# A nanobody against an archaeal zinc ribbon protein

The target is the ChsH2 rubredoxin-like zinc ribbon domain-containing protein from Archaea, possibly just one domain of it.

Target sequence: MNFDTELENGNFIVAECKHCQKIVWPPSDFCNKCFRDVSWRKGAHEGKIIEFSRKNDSYFCLIEIEKSIRLIGKLSRGIPVEGQQVKIEKCGIENKNYNFEISLL

Starting nanobody: QVQLQESGGGLVQAGGSLRLSCVASGRTFGSDLTVWFRQAPGKERKFVAAIEGTELHYAESVKGRFTISRDNAKNTVHLQMNSLKPEDTAVYYCHSNDFSLMRQYWGKGTQVTVSS

The site consisted mostly of target loops, spanning W25 to D37, with helical D4 and strand residue Y98 also contributing. Numbering runs sequentially along each chain rather than following an antibody scheme.

All structures and binding effects described here were computed, not measured. Each step was compared with the parent sequence, the best design so far, and only improvements were carried forward.

## CDR2 and the CDR3 contacts

Step 1 swapped H to E at position 57 and Q to H at position 104. Binder H57 had rested on target F35, while Q104 had touched target S28 and hydrogen-bonded to target D29. The pair underperformed badly in silico. No reliable complex emerged, perhaps because of charge beside an aromatic ring or disrupted hydrogen bonds.

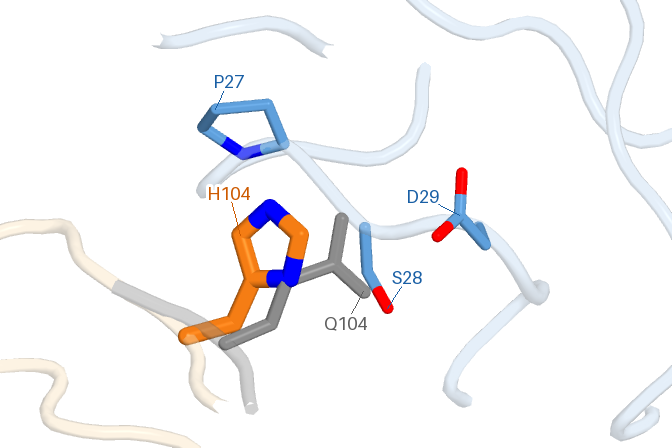
Q to H at position 104, with the old side chain gray, the new one orange and target P27, S28 and D29 blue. Dashes in these pictures mark polar contacts in a single prediction; some don't hold up in repeat predictions, and the text doesn't count them.

Step 2 swapped A to Y at position 50 and M to Y at position 102. Binder A50 had met target F35, and M102 had lain against target W25, P26 and Y98. This design came out far behind in the prediction. Its placement was uncertain, and either ring may have been too bulky.

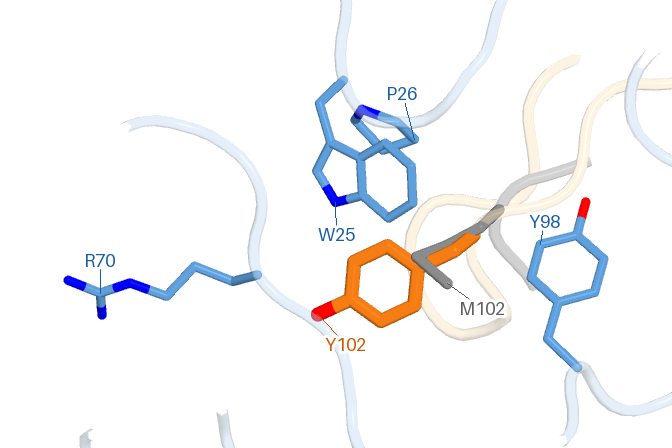
M to Y at position 102, near target W25, P26 and Y98.

Step 3 swapped M to L at position 102 alone, at that same hydrophobic patch. The variant was predicted to bind more tightly and became the parent sequence. Leucine preserved the packing and a backbone hydrogen bond with target Y98, so its less flexible, branched shape may simply have fitted better.

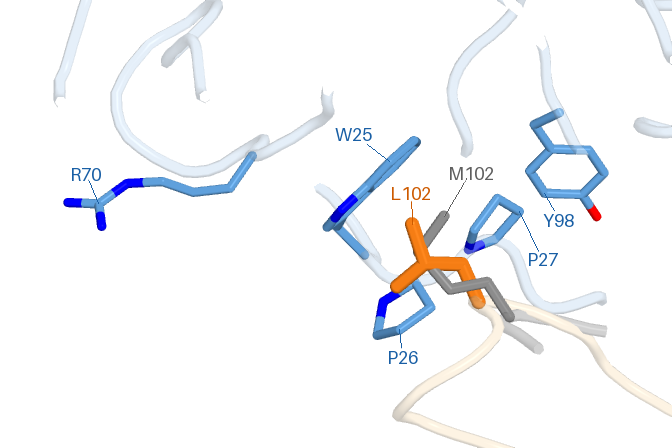
M to L at position 102, near target W25, P26 and Y98.

Step 4 swapped R to G at position 103. The arginine had formed a salt bridge with target D4, hydrogen-bonded to the target K96 backbone and leaned on target Y98. The result was far inferior by the score, without a credible binding geometry. Glycine offers no side chain for these contacts and may also have loosened the loop.

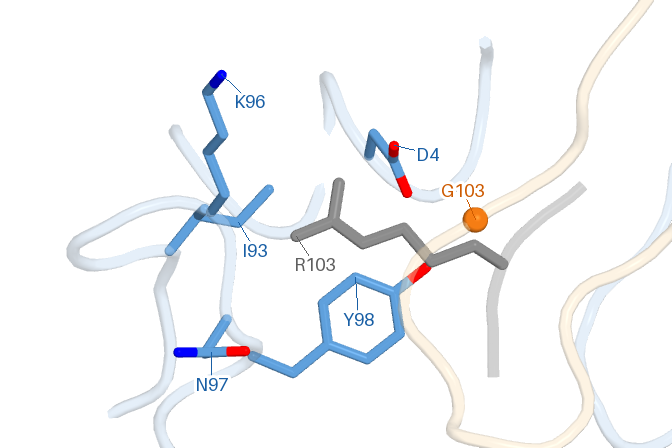
R to G at position 103, near target D4, K96 and Y98.

## CDR1 and the flanks of CDR3

Step 5 swapped L to A at position 33 and H to T at position 95. Both binder residues had touched target F30, and L33 also reached target N32 and F35. The design underperformed severely in silico and could not be placed confidently. Shortening both side chains plausibly left gaps.

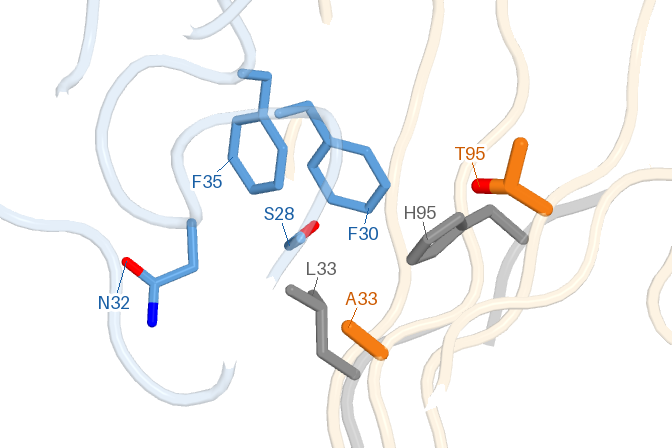
L to A at position 33 and H to T at position 95, near target F30, N32 and F35.

Step 6 swapped L to M at position 101, which had only grazed target Y98. The prediction was essentially unchanged. Methionine merely brushed target N97 and Y98, suggesting a peripheral position.

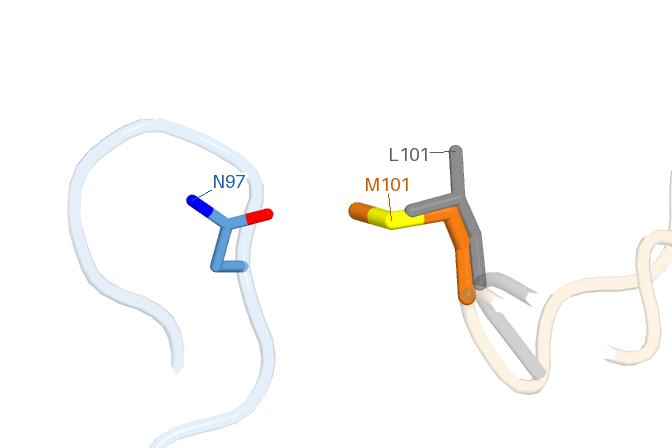
L to M at position 101, near target N97.

Step 7 swapped N to I at position 97, where the binder had skimmed target P27, S28 and F30. It tied with the parent sequence by the score. Isoleucine settled against target P26 and binder H95 gained a hydrogen bond to target S28, with no evident net benefit.

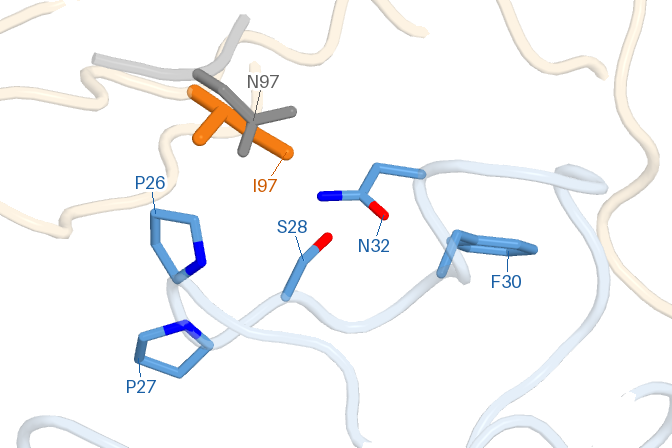
N to I at binder position 97, near target P26, P27, S28 and F30.

## The CDR3 contacts around target Y98

Step 8 swapped L to F at position 102 and R to N at position 103. The old residues had both contacted target Y98, with leucine also covering target W25 and P26, and arginine reaching target D4 and K96. The pair fell far behind in the prediction, yielding no dependable complex. The ring may have crowded its patch, or asparagine may have been too short.

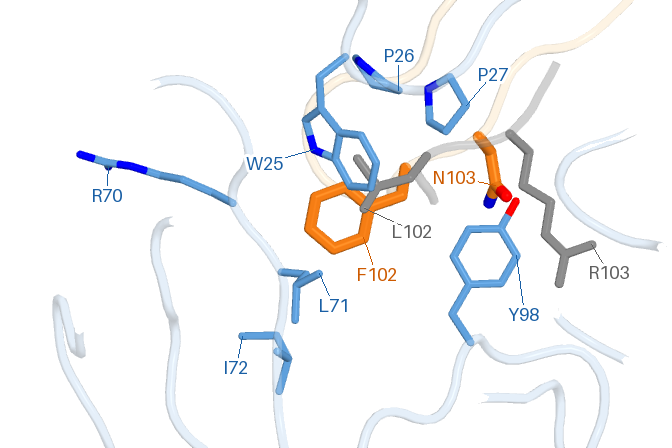
L to F at position 102 and R to N at position 103, near target W25, P26 and Y98.

## The surface from target P26 to F35

Step 9 swapped L to Q at position 33 and H to T at position 57. Both old residues had met target F35, with leucine also touching target F30 and N32. The design performed about equally in silico and was set aside. Threonine still contacted target F35, while glutamine hydrogen-bonded to the target N32 backbone, perhaps offsetting the lost packing.

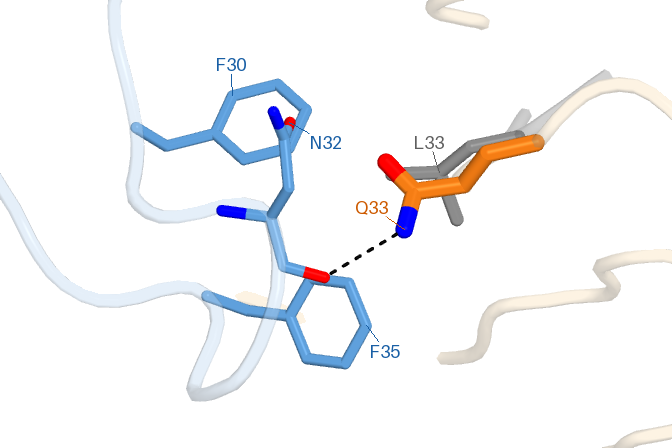
L to Q at position 33, near target F30, N32 and F35.

Step 10 swapped N to S at position 97 and L to P at position 102. The asparagine had made only glancing contacts, whereas leucine had covered target W25, P26 and Y98. Weaker binding was predicted. Serine made no lasting contact, proline traded target W25 for P27, and binder L33 lost target N32 and F35. Either swap could have shifted the fit.

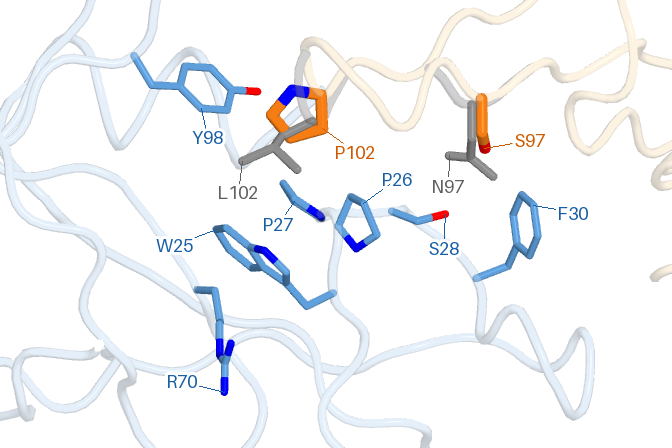
N to S at position 97 and L to P at position 102, near target W25, P26, P27 and Y98.

Step 11 swapped N to L at position 97 and F to Y at position 99. Binder N97 had lain loosely by target P27, S28 and F30, and F99 against target P26. The pair outperformed the parent sequence in silico and replaced it. Leucine lightly touched target P27, S28 and N32, and tyrosine stayed on P26. These similar contacts did not explain the gain, and neither swap was tested alone.

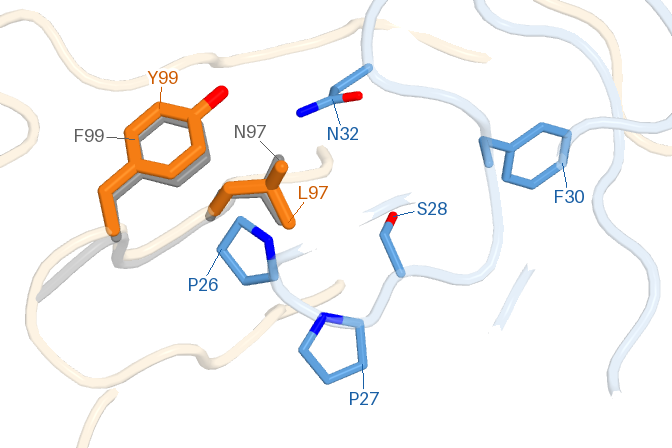
N to L at position 97 and F to Y at position 99, near target P26, P27, S28 and N32.

Step 12 again swapped L to Q at position 33 and H to T at position 57. In this background, leucine had touched target N32 and F35, and histidine target F35. The design was superior by the score and became the parent sequence. Glutamine both hydrogen-bonded to the target N32 backbone and packed against that residue, threonine kept target F35, and binder Q104 gained packing with target D29. The contrast with step 9 suggested that the pair's value depended on the altered CDR3.

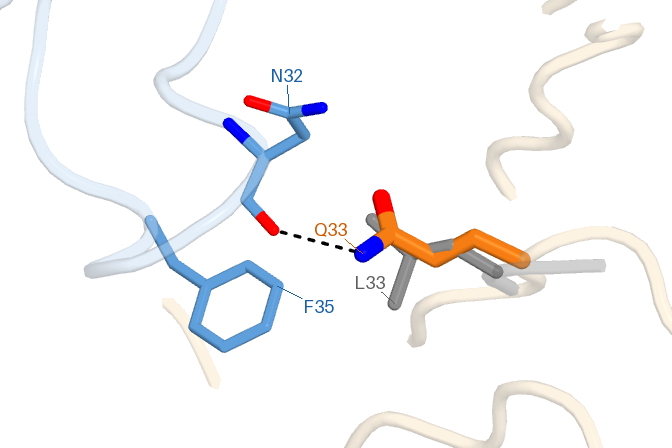
L to Q at position 33, near target N32 and F35.

Step 13 swapped Y to E at position 99, whose ring had rested on target P26. The variant was predicted to bind more weakly. Glutamate still reached P26, but binder L97 lost target N32. An aromatic face probably complemented proline better than a charged chain did.

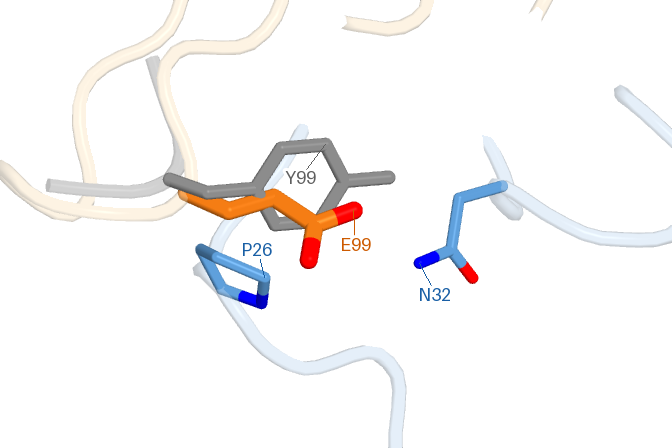
Y to E at position 99, near target P26 and N32.

## The rim and neighboring loop positions

Step 14 swapped T to S at position 34, which had no persistent target contact, and L to F at position 101, which had grazed target N97 and Y98. The prediction came out about level. Both positions remained peripheral, although binder R45 picked up contact with target F30.

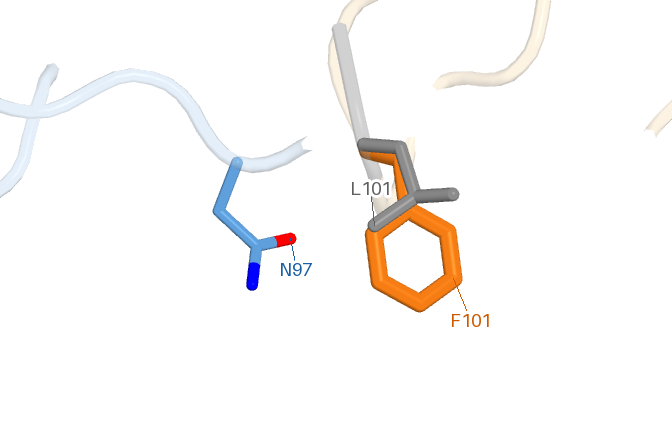
L to F at position 101, near target N97.

Step 15 swapped L to Y at position 97, where leucine had nestled against target N32. The variant was greatly inferior by the score. Tyrosine lay on target P26 instead, while binder Q33, Y99 and L102 lost packing with target N32, P26 and W25, respectively. Since isoleucine had earlier reached P26 harmlessly, the ring's bulk was the likely problem.

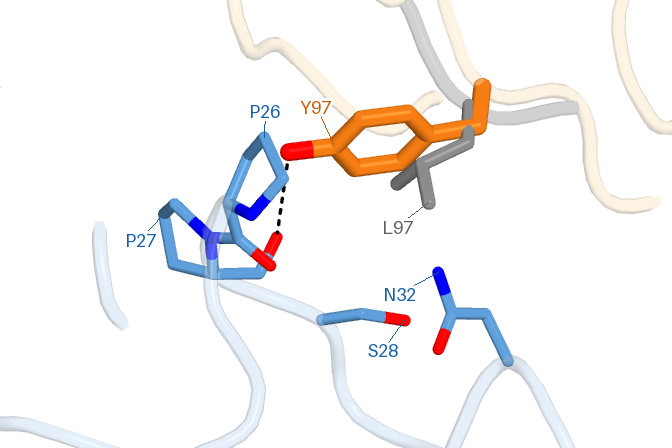
L to Y at binder position 97, near target P26 and N32.

Step 16 swapped G to S at position 30, a CDR1 residue without sustained target contact. Predicted binding hardly moved. Serine also stayed clear of the target, and new contact between binder L97 and target S28 brought no apparent advantage.

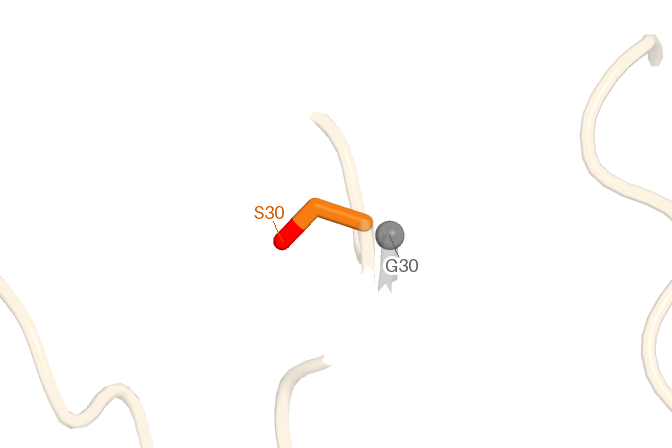
G to S at position 30, with no target residue near enough to be drawn.

Step 17 swapped E to T at position 55, which had not engaged the target steadily, and L to F at position 101, on the fringe of target N97 and Y98. The design matched the parent sequence in silico. Threonine remained unengaged and phenylalanine only skimmed target Y98. Binder R45 again gained target F30.

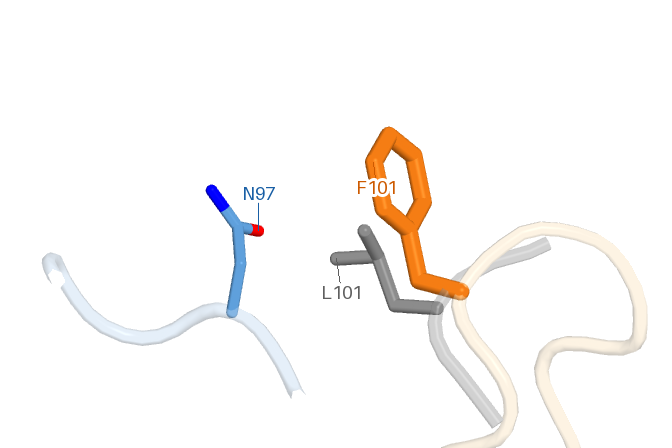
L to F at position 101, near target N97.

Step 18 swapped L to D at position 101, at that same fringe, and R to K at position 103, which had held target D4, K96 and Y98. The two designs were comparable by the score. Aspartate grazed target Y98, while lysine lost the salt bridge but kept the hydrogen bond to the target K96 backbone and the packing on Y98. The bridge therefore seemed dispensable, at least in this pairing.

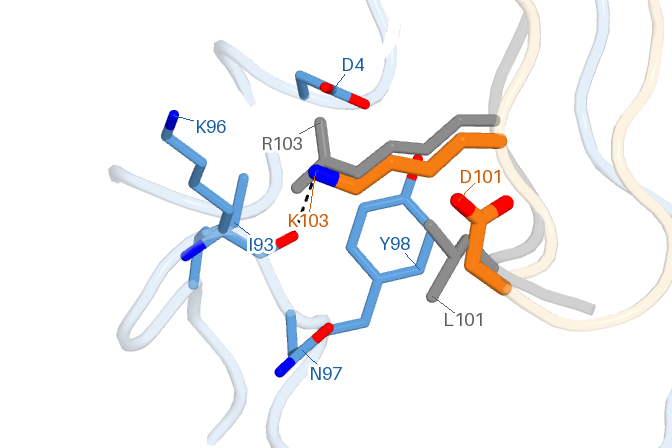
L to D at position 101 and R to K at position 103, near target D4, K96 and Y98.

## The interface as a whole

The best design came from step 12 and carried Q33, T57, L97, Y99 and L102. It was predicted to bind far more tightly than the starting nanobody, with a confidently modelled interface.

Final sequence: QVQLQESGGGLVQAGGSLRLSCVASGRTFGSDQTVWFRQAPGKERKFVAAIEGTELTYAESVKGRFTISRDNAKNTVHLQMNSLKPEDTAVYYCHSLDYSLLRQYWGKGTQVTVSS

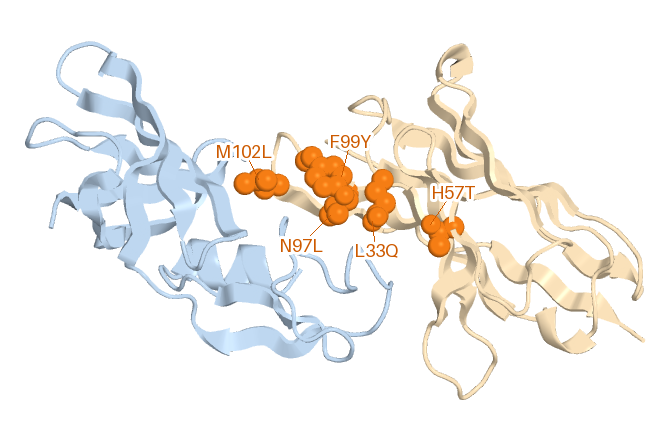
The final complex, with the target pale blue, the binder pale orange and the changed side chains as orange spheres.

The predictions favored a CDR3 with leucine at position 102 against target W25, P26 and Y98, an aromatic ring at 99 on target P26, and a long, basic side chain at 103 reaching target K96 and Y98. Binder Q104 and W106 supplied hydrogen bonds to target D29, F37 and W106 covered target F30, and V35, F47 and A50 surrounded target F35, though none was varied alone. With L97 and Y99 present, glutamine at 33 beside target N32 and threonine at 57 on target F35 were favored together. Binder position 101 tolerated varied chemistry.

The predictions disfavored tyrosine at binder position 97, glutamate at 99 and glycine at 103. Aromatic rings or proline at 102 also looked risky, though each was tried only alongside another swap.